The target is a lysozyme inhibitor LprI-like N-terminal domain-containing protein from Pseudomonadota.

Target sequence: MLAMSCHAETDCEFPEEMCTAQAAFDLADTEMAETLDAVQTKIANNGFEDFMVEPADIAESLELGQSAWTNYRDEHCTAVFRLMSGGTSRHVDELDCMTELTEARTVQLRELYDVAP

Starting nanobody, numbered sequentially rather than by an antibody scheme: QVQLQESGGGLVQAGGSLRLSCAASERLDSISFIGWFRQGPGKEREFAAAIDLKHNYAYYADSVKGRFTISRDNDKNTVYLQMNSLKPDDTAVYYCAAIRYSASGGGTPGKSEYYWGQGTQVTVSS

Predicted structure:
């Protein structure tokens, strides 16, 4: 079930733009996690048996690829924070970077492993 | 579960200074932000200052810029709020809060966690 999250975000009392950016990233991170679960389920159900590849090799590629991608995202967005010319929005710019890359990763995973949104 | 304990509040005359402490039950490098909030008599709780613990970068509300300074001591797992040039309008209960973001290093589903201290009273007499 891919219902939109309707959970209230009443806990954040930091400045509104920071709360908004964090909520956007949390949503993107949740969608990626759900997509990873879908891929893992497909592997467990022999969903790639026609490809002449061991399920363990598929799982290894998923795990190592995701780990490497996560490190790339974190370092790239750290660079975004560092290269901002100052001001109150540096944290927001870093979170926007994280969100964009995480949304793009979800698309990559869906396409590579042929899982639905 | 992060536990936070504020200290350092008290009574001070206008123009004076106080330093608040926020001691965390965990290492600061496991926490994303620590912020200070205050609630004056009959007012809603408002943001005063925060520190991004990853980047060691501070943010201040306009009402306290130039008078308040936030800092940290990693060895004591403590964040400080140095409050100078205090005014009667600064009278409030001051709370520290911590955020741990879900995105610190992969795999954790997207839920940020927010933790609050119990507050410390600051009273500025005219």
């Amino acid at each position: 079930m891919l219902a939109m999250s309707c959970h209230a975000e009443t806990d954040c009392e930091f400045p509104e733009e920071m709360c908004t950016a964090q909520a956007a990233f949390d949503l993107a991170d949740t969608e990626m996690a759900e997509t990873l679960d879908a891929v893992q389920t497909k592997i467990a159900n022999n969903g790639f048996e026609d490809f002449m590849v061991e399920p363990a090799d598929i799982a290894e590629s998923l795990e190592l690829g995701q780990s490497a991608w996560t490190n790339y995202r974190d370092e790239h967005c750290t660079a975004v924070f560092r290269l901002m010319s100052g001001g109150t929005s540096r944290h927001v710019d870093e979170l926007d970077c994280m969100t964009e890359l995480t949304e793009a990763r979800t698309v990559q995973l869906r396409e590579l492993y042929d899982v639905a949104p | 579960q992060v536990q936070l304990q504020e200290s350092g509040g008290g009574l001070v005359q206008a123009g004076g200074s106080l330093r608040l402490s926020c001691a965390a039950s965990e290492r600061l490098d496991s926490i994303s932000f620590i912020g200070w909030f205050r609630q004056g008599p009959g007012k809603e709780r408002e943001f005063a200052a925060a520190i991004d613990l990853k980047h060691n970068y501070a943010y201040y509300a306009d009402s306290v810029k130039g008078r308040f300074t936030i800092s940290r001591d990693n060895d004591k797992n403590t964040v400080y709020l140095q409050m100078n040039s205090l005014k009667p309008d600064d009278t409030a209960v001051y709370y520290c809060a911590a955020i741990r973001y879900s995105a610190s290093g992969g795999g954790t589903p997207g839920k940020s966690e927010y933790y609050w201290g119990q507050g410390t009273q600051v009273t500025v007499s005219s």

Every structure and binding outcome here comes from computational prediction, not from measurement.

## Mutant 1

What do T108→N and S112→K, both in the binder's CDR3, do to the starting design?

Prediction: The mutant is predicted to bind more weakly, so the starting design remains the reference. Binder S112 hydrogen-bonds to target Q22 and D26, while T108 has no stable partner. Lysine may be too long for the serine's site, but the mutant cannot be placed reliably on the target, leaving the cause uncertain.

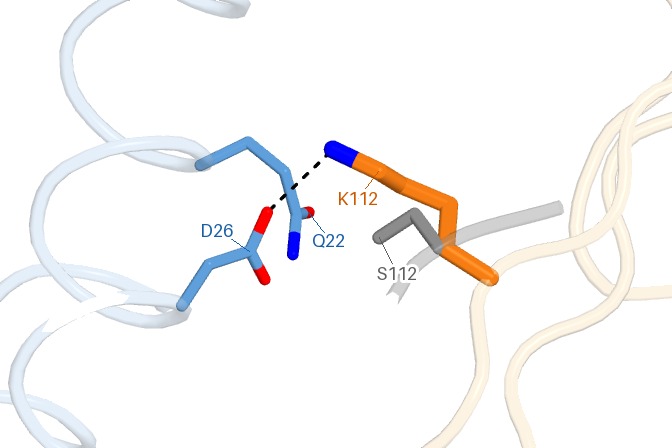
S112→K beside target Q22 and D26, with the old side chain gray, the new one orange and target residues blue. These views use one predicted model apiece and draw its polar contacts as dashes; the text follows the consensus of the predictions, so the two can differ.

## Mutant 2

How does the binder fare with Y101→R and Y114→V in CDR3?

Prediction: Weaker binding is expected, and neither substitution is kept. Binder Y101 rests against target Q22 and H91 and hydrogen-bonds to the latter, whereas arginine finds no lasting contact. Binder Y114 covers target D11 and C12, but valine reaches only C12. The binder also shifts, gaining some contacts but losing those with target F25 and R90. Removing either aromatic ring could be responsible.

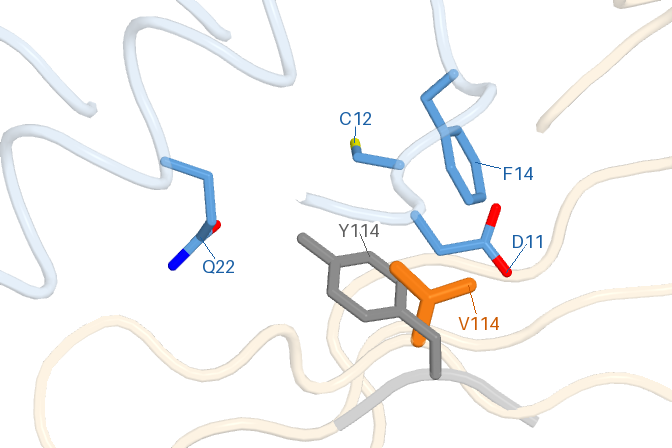
Y114→V near target D11, C12, F14 and Q22.

## Mutant 3

What follows from pairing R100→K with G107→V in CDR3?

Prediction: This mutant is predicted to bind more tightly and becomes the reference. Binder position 100 has no persistent contact before or after. Position 107, unengaged as glycine, now meets L36, D37 and Q40 on a target helix. Elsewhere, hydrogen bonds form to target G87 and Q66, while binder Y101 releases target H91. Burying valine against a leucine is a plausible benefit, though this pair alone cannot assign credit.

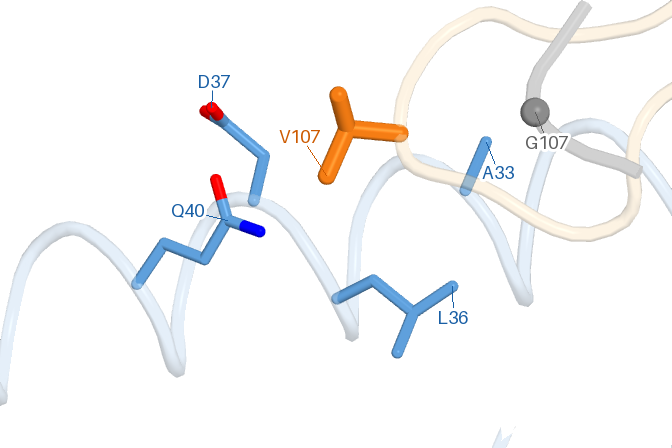
G107→V near target A33, L36, D37 and Q40, with the old binder overlaid on the new pose.

## Mutant 4

How do the CDR3 substitutions V107→G and Y114→M affect binding?

Prediction: The pair is predicted to bind more weakly and is dropped. Glycine gives up the valine's contacts with target L36, D37 and Q40. Methionine touches target D11, C12 and F14, where the tyrosine in this reference touches only C12. The vacated helix patch suggests a reason, although losing the tyrosine ring may also matter.

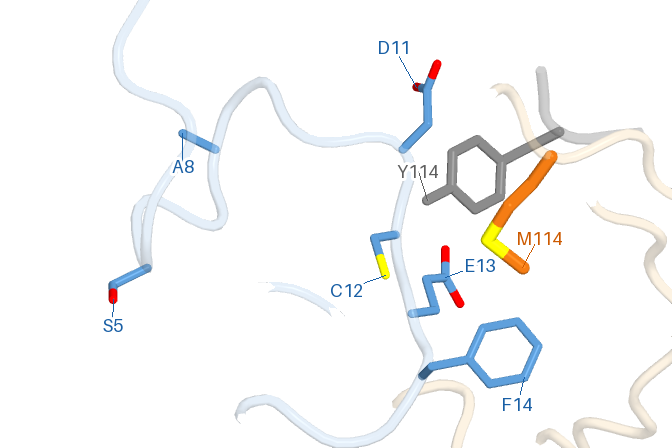
Y114→M among target residues including D11, C12, E13 and F14.

## Mutant 5

What happens when CDR3 carries Y101→N and G106→L?

Prediction: Modelled binding is weaker, and the reference stands. Binder Y101 packs against and hydrogen-bonds to target Q22, which the shorter asparagine only grazes. Binder G106 merely brushes target A33 and L36, while leucine settles against L36, E63 and Q66. The pose moves, and the backbone of binder G105 loses its hydrogen bond to target Q66. The missing ring or a less flexible loop may outweigh the added packing.

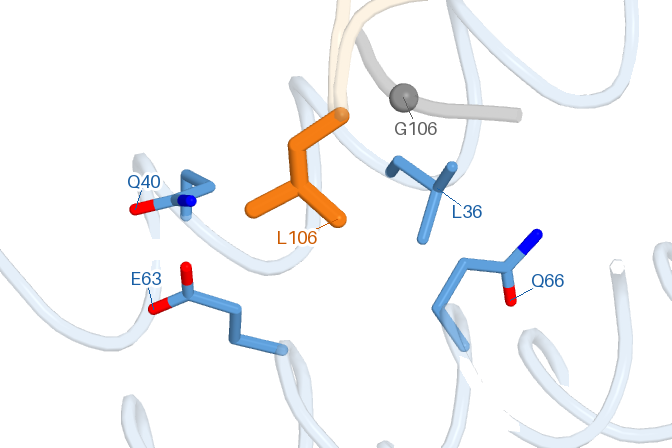
G106→L near target L36, Q40, E63 and Q66.

## Mutant 6

Does binding change with F33→V in CDR1 and P109→S in CDR3?

Prediction: The mutant is predicted to bind about as tightly as the reference, which is retained. Binder F33 spans target F14, M18 and H91, and valine keeps only F14. Binder P109 lies against target T30 and A33, and serine keeps only T30. New hydrogen bonds, from binder D52 to target H91 and from the binder's S112 backbone to target D26, may offset the reduced packing.

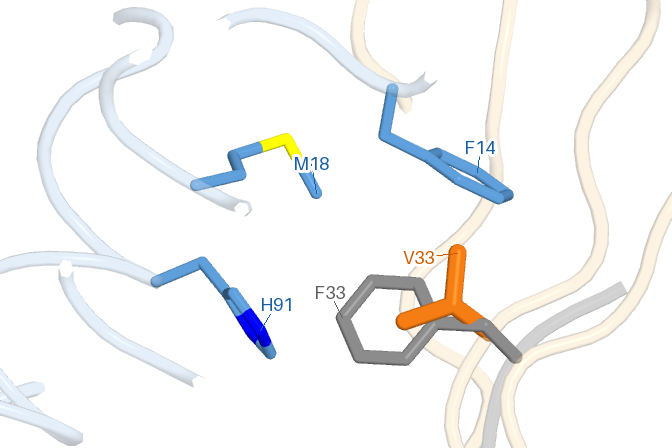
F33→V beside target F14, M18 and H91.

## Mutant 7

What is the effect of H55→V in CDR2 together with V107→W in CDR3?

Prediction: This combination is predicted to bind far more weakly and is discarded. Binder H55 contacts target T78, F81 and E94, hydrogen-bonding to E94. Valine cannot make that bond and retains only F81, and neighboring binder K54 loses its bond to target T78. Tryptophan at 107 keeps target L36 and Q40 and trades D37 for L62, E63 and Q66. The lost polar contacts are a likely cost, but the bulky ring may share the blame.

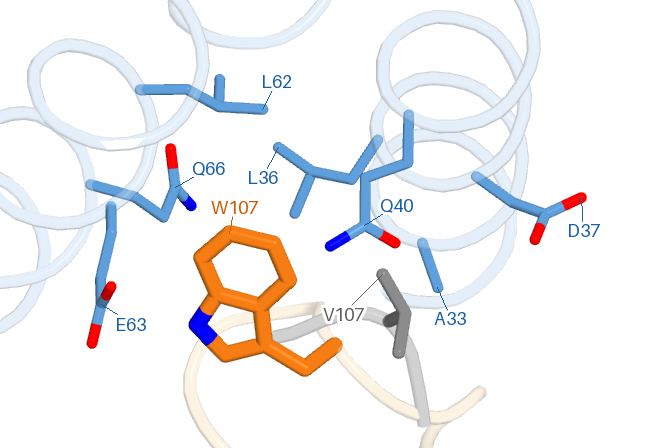
V107→W among target residues including L36, D37, Q40, L62, E63 and Q66.

## Mutant 8

Where do F33→L in CDR1 and P109→T in CDR3 leave the binder?

Prediction: Computed binding is about the same, and neither substitution is adopted. Leucine holds target F14 but not M18 or H91. Threonine loses the proline's packing against target T30 and A33 and only skims D29, and binder V107 leaves target L36 and D37. Compensation may come from binder Y59 reaching target M18 and binder S112 engaging target Q22 and D26 more fully.

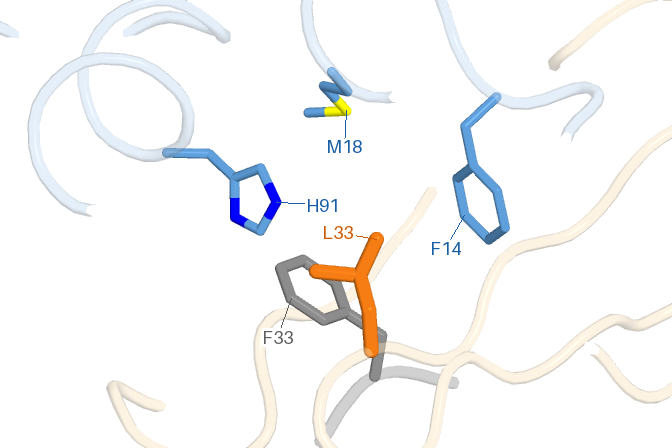
F33→L beside target F14, M18 and H91.

## Mutant 9

How does a mutant with I99→M and V107→G in CDR3 compare with the reference?

Prediction: The two are predicted to bind similarly, so the reference stays. Binder I99 contacts target F14, whereas the longer methionine reaches Q22. Glycine at 107 again abandons target L36, D37 and Q40. Both substitutions could be neutral, or a gain from one could cancel a loss from the other.

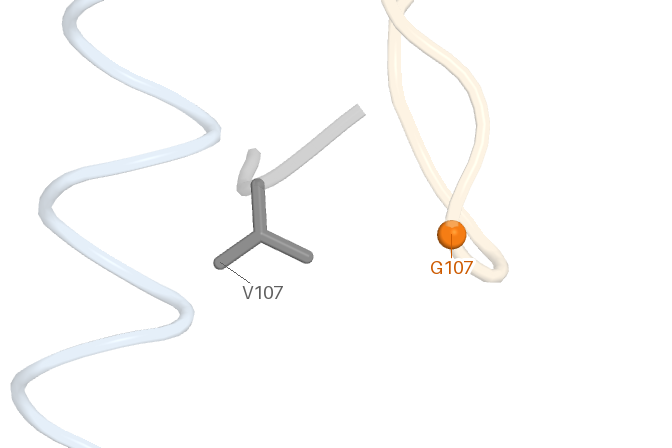
V107→G with the old binder overlaid on the new pose and no target residue near enough to draw.

## Mutant 10

What comes of Y57→N in CDR2 combined with S112→T in CDR3?

Prediction: Expected binding hardly changes, and the pair is set aside. Binder Y57 lies against target F81, G86 and R90 and hydrogen-bonds to the G87 backbone, while asparagine keeps only F81. Threonine preserves the serine's bond to target D26 and adds packing and a bond to Q22. Binder F33 also loses target F14. These changes may balance, or each may matter little.

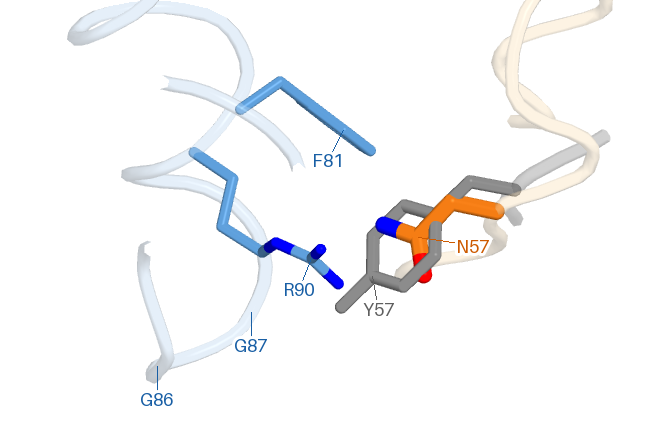
Y57→N near target F81, G86, G87 and R90.

## Mutant 11

What does S112→T do by itself?

Prediction: It is predicted to bind about as tightly as the reference and is not carried forward here. Threonine retains a hydroxyl and adds a methyl group, keeping the hydrogen bond to target D26 while bonding to and packing against Q22. These extra contacts bring no clear benefit, which suggests that Y57→N costs little in mutant 10.

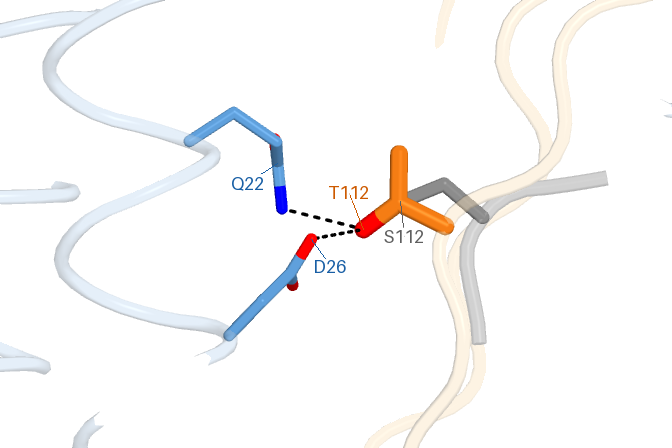
S112→T beside target Q22 and D26.

## Mutant 12

What does I99→M do by itself?

Prediction: Tighter binding is predicted, and M99 enters the reference. Isoleucine packs against target F14, while methionine only lightly touches F14 and Q22, so the contacts do not explain the gain. Mutant 9 differs from this one only by glycine at 107 and shows no improvement, which supports a contribution from binder V107.

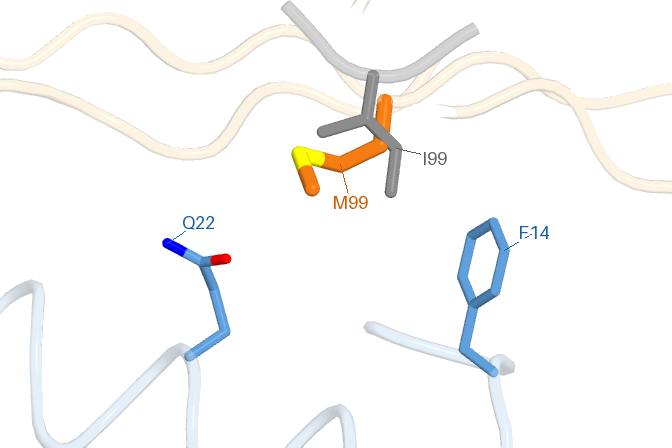
I99→M near target F14 and Q22.

## Mutant 13

How does the binder respond to S32→L in CDR1?

Prediction: Modelled binding is essentially unchanged, and serine stays. Neither side chain makes sustained contact with the target, so the added hydrophobic surface probably has nothing to bury against. Binder S104 gains hydrogen bonds to target D29 and R73 without evident benefit.

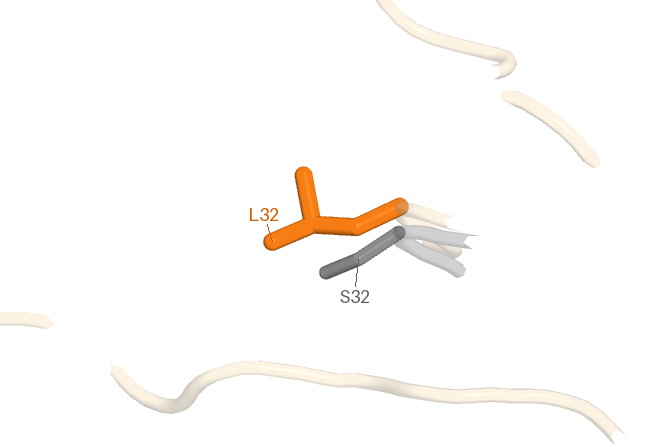
S32→L, with no target residue close enough to show.

## Mutant 14

What results from D52→S in CDR2 alongside S112→T in CDR3?

Prediction: The mutant is predicted to bind more tightly, and both substitutions pass into the reference. Binder D52 places a negative charge near target E94, whereas serine is neutral and makes no regular contact. Threonine keeps the bonds to target Q22 and D26 and adds packing against Q22, while binder M99 settles against target F14 and Q22. Since S112→T alone is neutral on an earlier reference, relief of charge repulsion is the likelier cause.

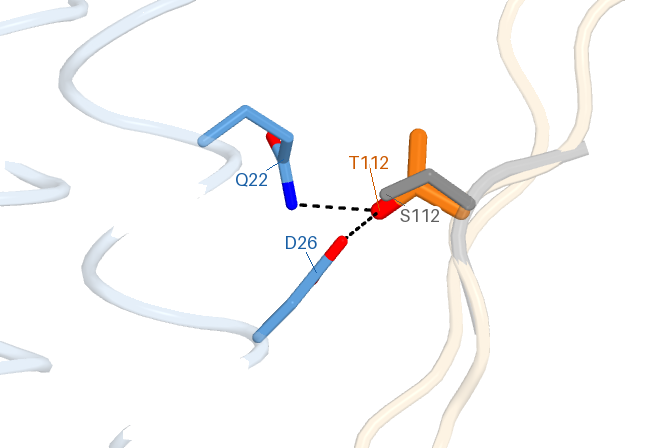
S112→T next to target Q22 and D26.

## Mutant 15

How do A50→G in CDR2 and T112→A in CDR3 alter binding?

Prediction: Much weaker binding is computed, and the reference holds. Glycine removes the methyl group that binder A50 sets against target F14. Alanine at 112 still touches target Q22 and bonds to D26 through its backbone, but lacks the hydroxyl that bonded to both. Binder F33 also loses target H91, and binder M99 loses target Q22. Either small deletion could account for the large effect.

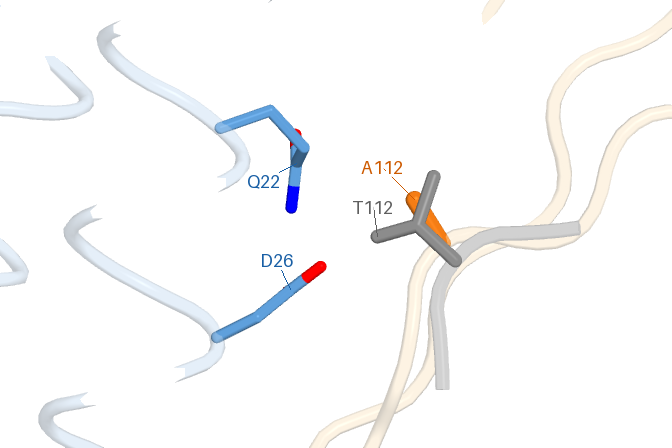
T112→A beside target Q22 and D26.

## Mutant 16

What is the outcome of Y114→L alone in CDR3?

Prediction: The mutant is predicted to bind far more weakly, so tyrosine stays. In this reference, binder Y114 lies across T10, D11, C12 and F14 of a target loop. Leucine reaches only F14, and a new contact between binder V107 and target Q40 does not compensate. The loop appears to favor a broad aromatic side chain, consistent with the valine and methionine results in mutants 2 and 4.

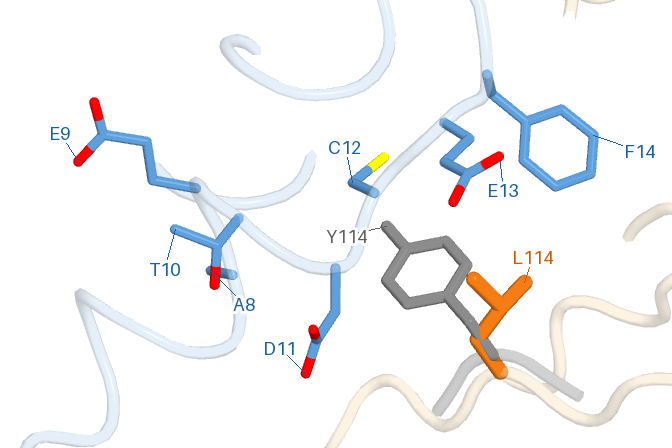
Y114→L along the target stretch from A8 to F14.

## Mutant 17

What happens with H55→Y in CDR2 and S104→G in CDR3?

Prediction: This pair is predicted to bind more weakly and is not kept. Tyrosine preserves the histidine's contacts with target F81 and E94, including the hydrogen bond, and adds T78. Glycine loses only the serine's glancing contact with target T70. However, binder A103 leaves target F25, binder G105 loses its bond to target Q66, and binder Y57 replaces Y59 against target G87. Glycine may loosen CDR3, though a cost from the larger ring at 55 cannot be excluded.

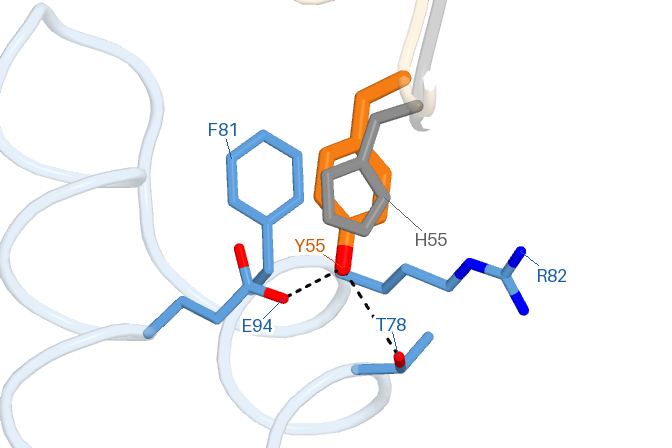
H55→Y near target T78, F81, R82 and E94.

## The resulting design

The best design is mutant 14, which carries D52→S, I99→M, R100→K, G107→V and S112→T. It is predicted to bind far more tightly than the starting nanobody, with a confidently modelled interface.

Its sequence: QVQLQESGGGLVQAGGSLRLSCAASERLDSISFIGWFRQGPGKEREFAAAISLKHNYAYYADSVKGRFTISRDNDKNTVYLQMNSLKPDDTAVYYCAAMKYSASGGVTPGKTEYYWGQGTQVTVSS

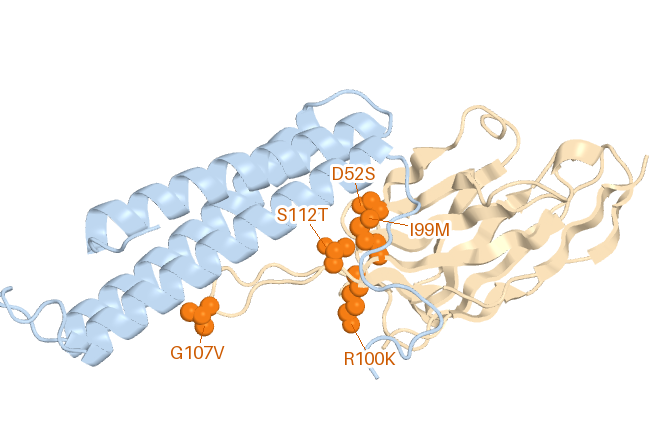
The whole final complex, with the target pale blue, the binder pale orange and side chains that differ from the start as orange spheres.

## What this target wants from a binder

Around the target loop containing F14, the predictions favor broad packing, most clearly from tyrosine at binder position 114. Binder F33, F37, A50 and M99 surround target F14, with methionine preferred to isoleucine at 99. Framework F47 and W116 and the salt bridge from binder R45 to target E13 also engage this loop, but are untested.

Along the target helices, the predictions favor a small hydroxyl side chain, serine or threonine, at binder 112 for target Q22 and D26, and a compact hydrophobic valine at binder 107 for target L36 and D37. Near target E94, they appear to favor a neutral residue at binder 52, with binder K54 supplying a salt bridge and H55 a hydrogen bond. Binder positions 32, 33, 57 and 109 tolerate the replacements tried.

The predictions argue against an aliphatic residue at binder 114, glycine at 107 and probably a negative charge at 52. Evidence from paired substitutions alone also cautions against lysine or alanine at 112, glycine at 50 or 104, leucine at 106, tryptophan at 107, and replacing H55 or Y101. Extra contacts by themselves do not ensure tighter predicted binding.